# Side-chain changes in a minibinder against a phage head-tail connector protein

The starting design was a 71-residue minibinder with two helices, both lying against a largely helical surface of its target, a phage gp6-like head-tail connector protein from Sphingomonadaceae. All structures here were computed, and every effect on binding is a prediction, not a measurement.

Target sequence: MSGASETRALEPGAPALTLDEARDWLRITTPHDDAVIAALVRAASDMCEAFIGQYLVERVCRSVVAADGRWQRLGAAPVRSITAAEAIARDGTASALTDDAFERDIAADGEGWVRFAGGAAVRLSVDYRAGLAVEASGLPEALRQGLLRFVAHLYGTRDGGESAPPAAVIALWRPWRRMRL

Starting binder sequence: DDDEEEEELKEEFLEEFQEALDEFKAEIKELEKNDDADDDEDFIKALEKLLKKARKLWKEFEKEREEIENK

A model of the two together, with the target as the first chain:
């Protein structure tokens, strides 16, 4: 039976644009629509991450993988650091592992790898950080431009500004799209 | 009053938009199960569908907001 790895962000990560940046792009000077604009920024960030297969701003992630002595890939990318692991027994009992108790590697392409076997463990729970930049301002400008265009397309178009920006947005994001293997 | 009504419209828009985003994420997850190397076009179609739906929701919200302001 193949074990399914499970991966989740433990926090949503900081937005890839600040509210001020979004407002400035939209030429808005009041807070009246702040909640809507913030939601659009979050959605744009989520869509970008889904398309490129990588998190934008670094956040803490957790992956649960097999504890079978084979190298197991962490599900989020790009991995910046692998911070902790717990061995999980069949009955669900979790035991923290010291750094010397499991093997880890971060490949040049940002893939994170771990391996462990020992005792009654059947799974390994791994905490790590993944994302392209520590903060929004460190993100590649093309990614940020796609986010801004997405927000502007949805928020401000009333008359005739109905261009089809998905292709333009995707073209801006495509260089960062990971090939699935 | 107008402020309360507009706030309810904002909440309705946000809820429907989140539902559309969740559908997109579910579609992407399903596409990832199909380990086909040439799947970029299916992702792009899913993204275009989401953007079209989101834009329709936004236009409906704006129309309803304008109706409130014109009372």
């Amino acid at each position: 039976m193949s074990g399914a790895s499970e991966t989740r962000a433990l926090e949503p990560g900081a937005p890839a644009l600040t509210l001020d940046e979004a407002r400035d792009w939209l030429r808005i000077t009041t807070p009246h629509d702040d909640a809507v604009i913030a939601a659009l920024v979050r959605a744009a960030s989520d869509m970008c991450e889904a398309f490129i297969g990588q998190y934008l701003v670094e956040r803490v992630c957790r992956s649960v993988v097999a504890a079978d002595g084979r190298w197991q890939r962490l599900g989020a990318a790009p991995v910046r650091s692998i911070t902790a692991a717990e061995a999980i027994a069949r009955d669900g009992t979790a035991s923290a592992l010291t750094d010397d108790a499991f093997e880890r590697d971060i490949a040049a392409d940002g893939e994170g790898w771990v391996r462990f076997a020992g005792g009654a463990a059947v799974r390994l729970s791994v905490d790590y950080r993944a994302g392209l930049a520590v903060e929004a301002s460190g993100l590649p400008e093309a990614l940020r431009q796609g986010l801004l265009r997405f927000v502007a397309h949805l928020y401000g178009t009333r008359d005739g500004g109905e261009s089809a920006p998905p292709a333009a947005v995707i073209a801006l994001w495509r260089p960062w799209r990971r090939m699935r293997l | 009053d107008d402020d309360e009504e507009e706030e309810e419209l904002k909440e309705e828009f946000l809820e429907e938009f989140q539902e559309a985003l969740d559908e997109f994420k579910a579609e992407i997850k399903e596409l990832e199960k199909n380990d086909d190397a040439d799947d970029d076009e299916d992702f792009i179609k899913a993204l275009e569908k989401l953007l079209k739906k989101a834009r329709k929701l936004w236009k409906e919200f704006e129309k309803e907001r304008e109706e409130i302001e014109n009372k």

Along helix 1, binder F17, L21 and F24 covered a nonpolar strip that included target L40, A43, M47 and A50. Helix 2 added F43, I44, L47, L50, L51, A54 and W58, whose partners ran from target F51 and I170 to V36 and Y155. Salt bridges bordered this core, joining binder K25 to target D46, binder D40 to target R174 and R177, and binder R65 to target D33.

Each trial made one change to the baseline, meaning the best design up to that point, and was judged against it.

## 1. K10Q

K10Q, in helix 1, was predicted to impair binding. The lysine had rested against target V36 and hydrogen-bonded to the backbone of H32, whereas glutamine only grazed H32, A35 and V36. Binder E6 also lost its hydrogen bond to target H32. The shorter, uncharged side chain probably held this end of the helix less well, and K10 stayed.

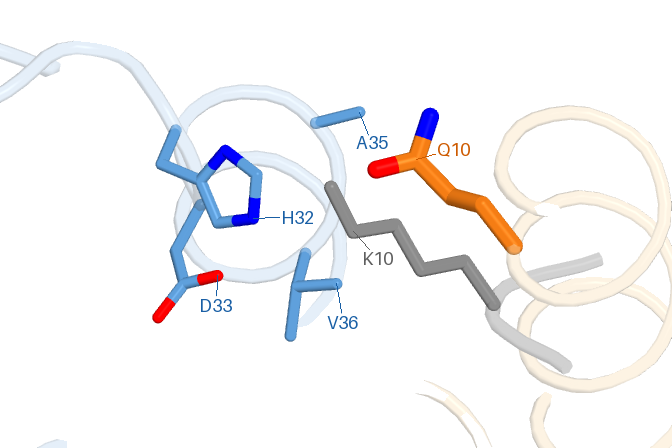
K10Q beside target H32, D33, A35 and V36, with the old side chain in gray, the new one in orange and target residues in blue. The close-ups each come from a single predicted structure, whose polar contacts are dashed; a bond that most other predictions lack is treated as absent in the text.

## 2. L14F

With L14F in helix 1, the design was expected to be a far weaker binder. Leucine had made only glancing contact with target V36 and A39, and the variant could not be placed reliably on the target. An aromatic ring may be too bulky for this space, although no dependable structure showed a clash. The change was discarded.

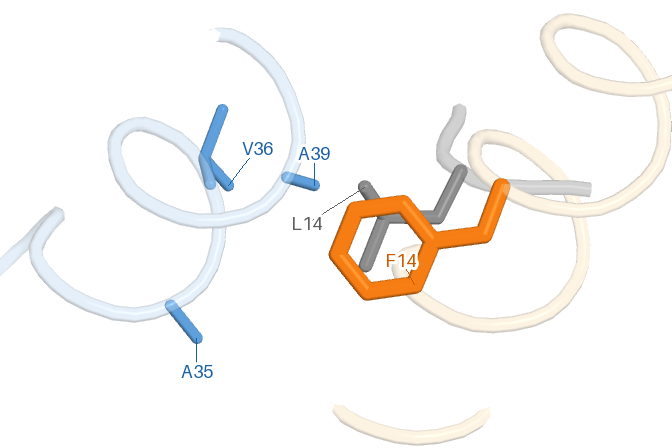
L14F with target A35, V36 and A39.

## 3. R65K

R65K, near the end of helix 2, was inferior by the score. Arginine had formed a salt bridge with target D33, but the modeled complex with lysine was too uncertain for its contacts to be read. Since both residues are positive, the reach or broad hydrogen-bonding group of arginine may matter beyond its charge. The starting design remained the baseline.

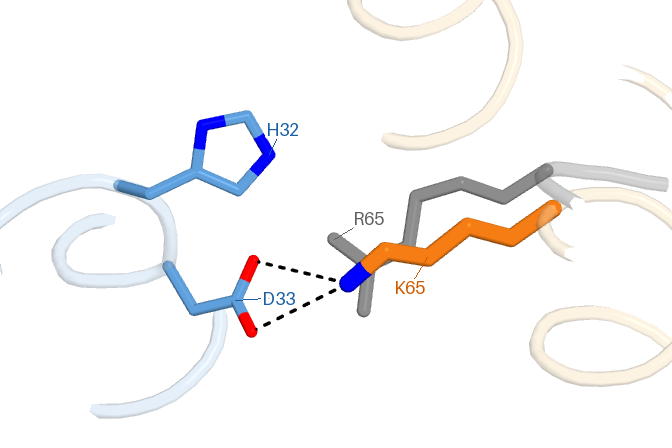
R65K with target H32 and D33.

## 4. D40E

D40E, at the start of helix 2, was predicted to improve binding. Glutamate preserved the salt bridges that aspartate had made with target R174 and R177, and it also lay against F51. Its extra methylene plausibly let it meet the ring while still pairing with the arginines. Elsewhere, binder L14 replaced K10 against target V36, and binder R55 lost a hydrogen bond to the backbone of target H153. D40E entered the baseline.

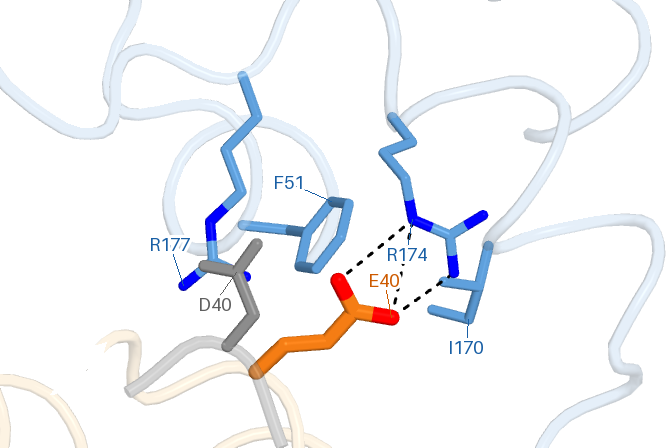
D40E among target F51, I170, R174 and R177.

## 5. K25H

The helix 1 change K25H was predicted to be neutral. Histidine still leaned on target D46 but lacked the salt bridge that lysine had made to it. Meanwhile, binder K10 gained a salt bridge with target D33, which may have offset the loss. The baseline kept K25.

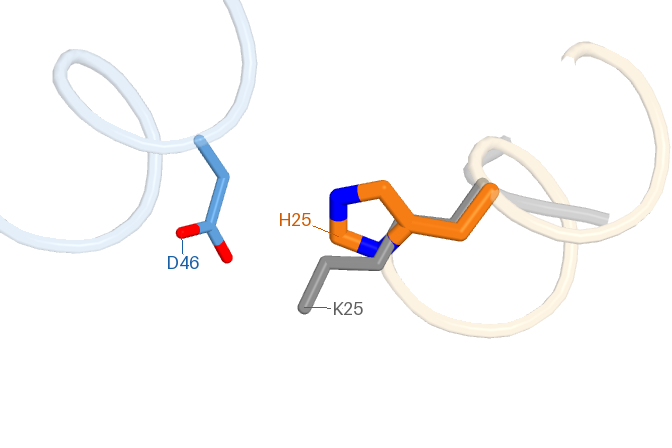
K25H next to target D46.

## 6. F13L

F13L, also in helix 1, was predicted to be deleterious. The phenylalanine ring had sat against target V36, which leucine scarcely reached. Both side chains are hydrophobic, so the difference probably lay in size and shape, with leucine covering less of the valine. The change was not kept.

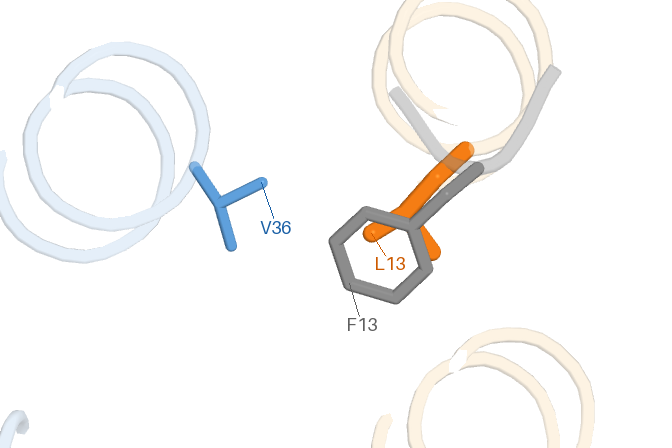
F13L next to target V36.

## 7. E40K

E40K was far inferior by the score. Glutamate had contacted target F51 and paired with R174 and R177, while the lysine variant yielded no trustworthy binding arrangement. Repulsion between a positive side chain and the arginines is the likely cause, consistent with both aspartate and glutamate having formed salt bridges here. E40 was retained.

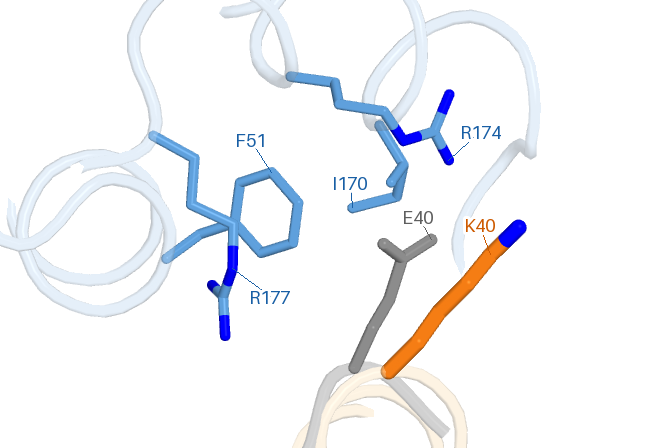
E40K with target F51, I170, R174 and R177.

## 8. E48N

E48N, in helix 2, left predicted binding about the same. Glutamate had only brushed the target loop at S163, A164 and P165. Asparagine settled against P165, and binder R55 gained contact with target T157. These added contacts brought no clear advantage, so the baseline did not change.

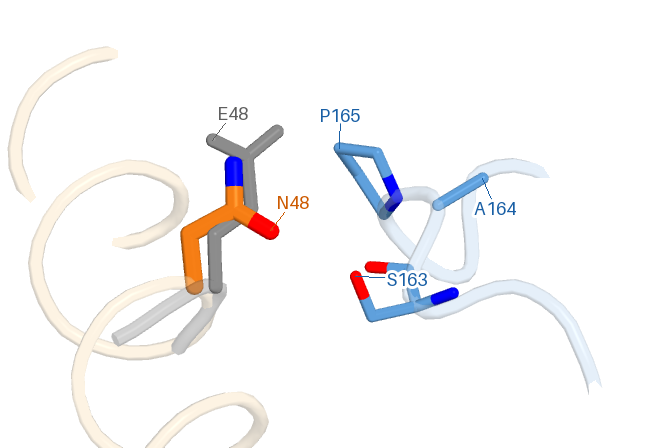
E48N beside target S163, A164 and P165.

## 9. A54H

The design carrying A54H in helix 2 was expected to be a far stronger binder. In the baseline, alanine had no persistent contact with the target. Histidine reached target L154, resting against it and hydrogen-bonding to its backbone. The ring probably filled unused space while supplying a polar partner for that backbone.

Contacts shifted elsewhere too. Binder K10 gained a salt bridge with target D33 and contact with V36, binder F13 and L14 eased away from that valine, and binder L51 lost contact with target H153. A54H joined D40E in the baseline.

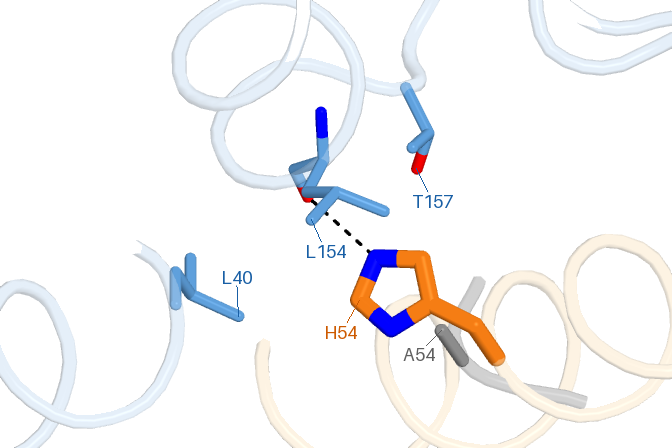
A54H among target L40, L154 and T157.

## 10. K33E

Reversing a charge in helix 1 with K33E was predicted to be neutral. Neither side chain engaged the target consistently, which probably explains why this reversal was tolerated when the one at binder position 40 was not. Binder E6 stopped resting against target H32, with no evident cost. K33 stayed.

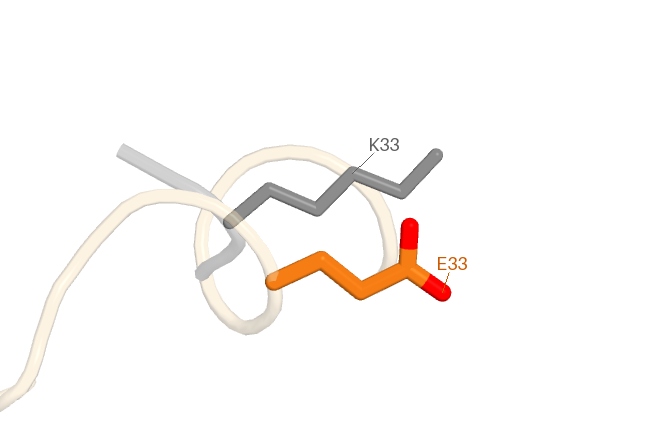
K33E, with no target residue near enough to be drawn.

## 11. F13Y

F13Y was about level with the baseline by the score. By now the phenylalanine only skimmed target V36, and tyrosine likewise skimmed V36 and L40. Binder H54 lost its hydrogen bond to the backbone of target L154, and binder E6 its packing against target H32, so that hydrogen bond alone may not explain the value of H54. Position 13 seemed to accept an aromatic ring better than leucine, though the trials used different baselines. F13 was kept.

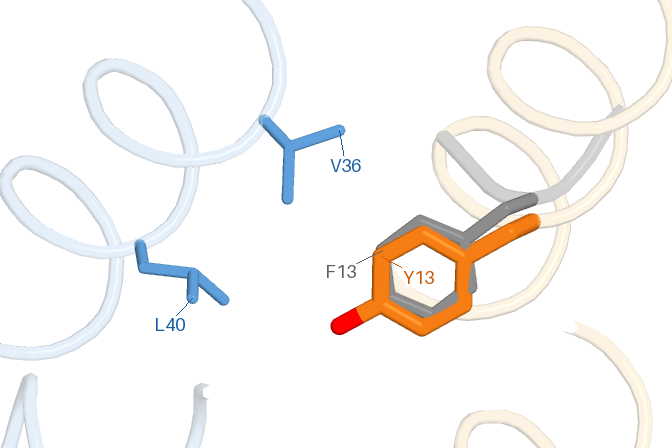
F13Y beside target V36 and L40.

## 12. E27D

No clear effect on binding was predicted for E27D in helix 1. Neither acid made lasting contact with the target, so shortening the side chain presumably removed little of use. Binder I28 gained contact with target A50, while binder E6 no longer lay against target H32. The change was not carried forward.

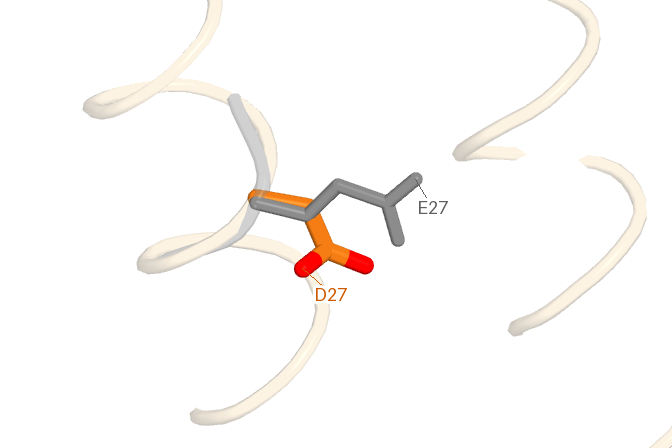
E27D, with no target residue within drawing range.

## 13. F24V

F24V was predicted neither to improve nor to impair binding. Phenylalanine had pressed against target M47 from helix 1, and the smaller valine hardly met it. However, binder I28 and F43 gained contact with that methionine, and I28 also reached target A50, suggesting that neighbors made up for the missing ring. The baseline retained F24.

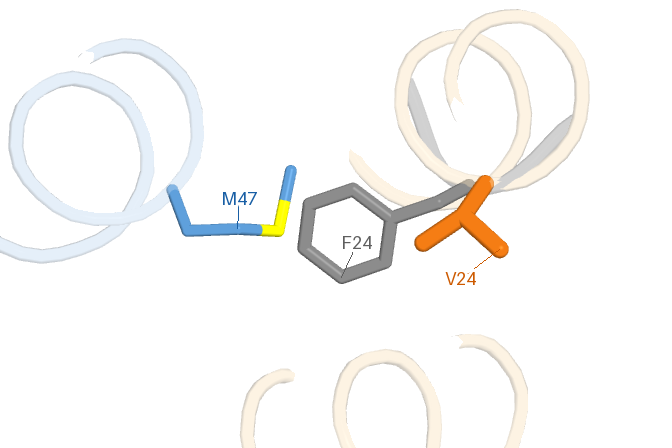
F24V next to target M47.

## 14. F43H

In helix 2, F43H was predicted to be neutral. Phenylalanine had covered target A50 and F51, whereas histidine hydrogen-bonded to R177. Binder F24 and I28 took up contact with target A50 and binder L21 with target D46, but binder I44 lost target I170. The gains and losses apparently balanced, and F43 stayed.

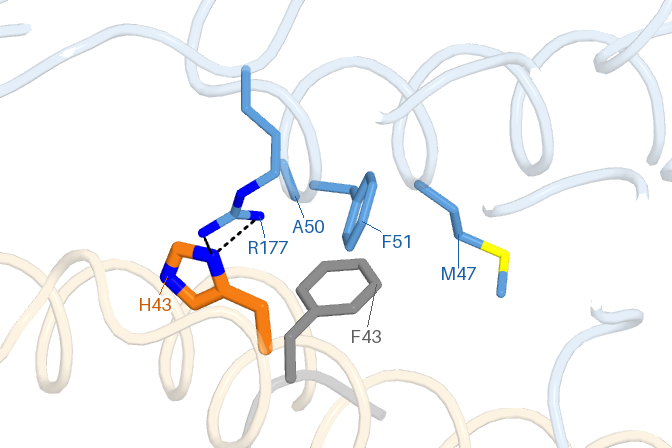
F43H among target M47, A50, F51 and R177.

## 15. W58I

The design with W58I in helix 2 was expected to bind about as well as the baseline. Tryptophan had lain against target V36 and Y155 and hydrogen-bonded to the Y155 backbone. Isoleucine kept V36 and met target R158 instead. Binder K10 gained target A35 and binder F13 gained target V36 and A39, while binder E6 left target H32 and the like-charged D33. This rearrangement may have compensated for the smaller side chain, but the change was not adopted.

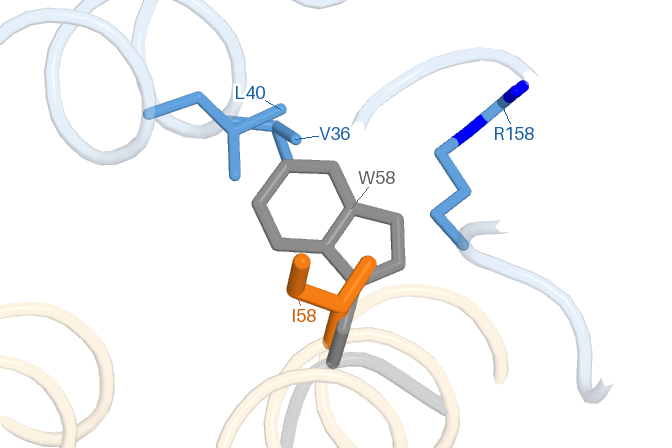
W58I with target V36, L40 and R158, showing the old binder laid onto the new pose.

## 16. L51H

L51H, in the middle of helix 2, was predicted to impair binding. Leucine had nestled against target F150 and P165. Histidine kept P165 and gained packing and a hydrogen bond with target H153, but gave up F150. Binder I44 also lost target P165, while binder F24 gained target A50. The new polar interaction probably could not repay the lost hydrophobic contact, and L51 remained.

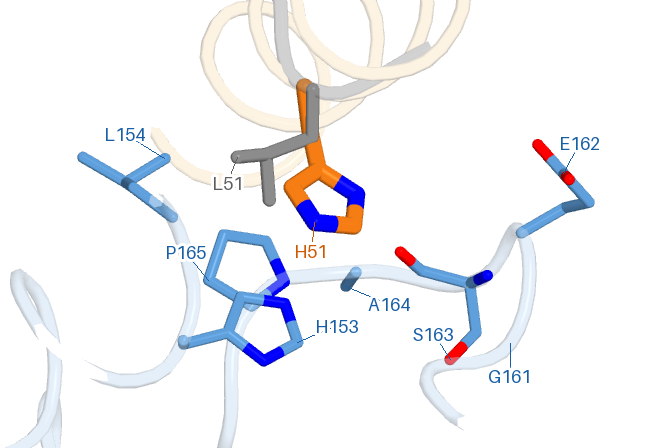
L51H beside target H153, L154 and the loop from G161 to P165.

## The resulting design and what the target favors

The best design carried D40E and A54H. It was far superior to the start by the score, and its interface was modeled with confidence.

Final binder sequence: DDDEEEEELKEEFLEEFQEALDEFKAEIKELEKNDDADDEEDFIKALEKLLKKHRKLWKEFEKEREEIENK

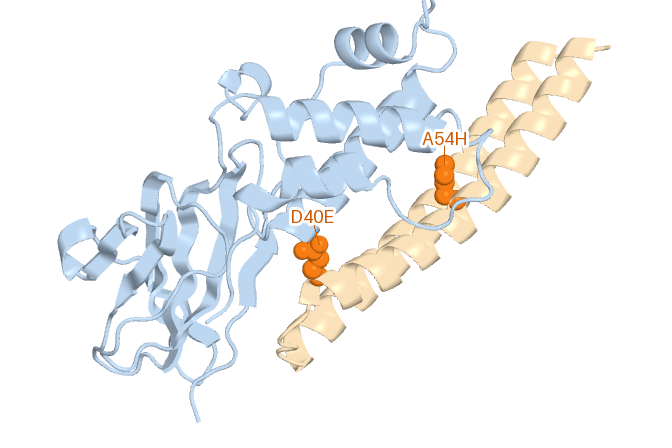
The whole final complex, with the target in pale blue, the binder in pale orange and the side chains changed by D40E and A54H as orange spheres.

The predictions favored a hydrophobic core with polar groups matched to its borders. Binder F17, L21, I44, L47 and L50 covered target L40, A43, M47, P165 and I170, although these binder positions were never varied. Position 51, facing target F150, favored leucine over histidine. Position 54 favored histidine over alanine, probably because it could reach target L154 and its backbone.

At the borders, the predictions favored an acid at binder position 40, preferably glutamate, beside target F51 and R174. Near target H32, D33 and V36, they favored lysine at binder position 10, arginine at 65 and, more tentatively, an aromatic ring at 13. Binder positions 24, 25, 43, 48 and 58 tolerated the replacements tried as contacts shifted around them, and so did 27 and 33, which lacked steady target contacts.

By these predictions, the changes to avoid were a positive charge at binder position 40, a bulky ring at 14, a polar ring at 51, and the smaller replacements K10Q, F13L and R65K.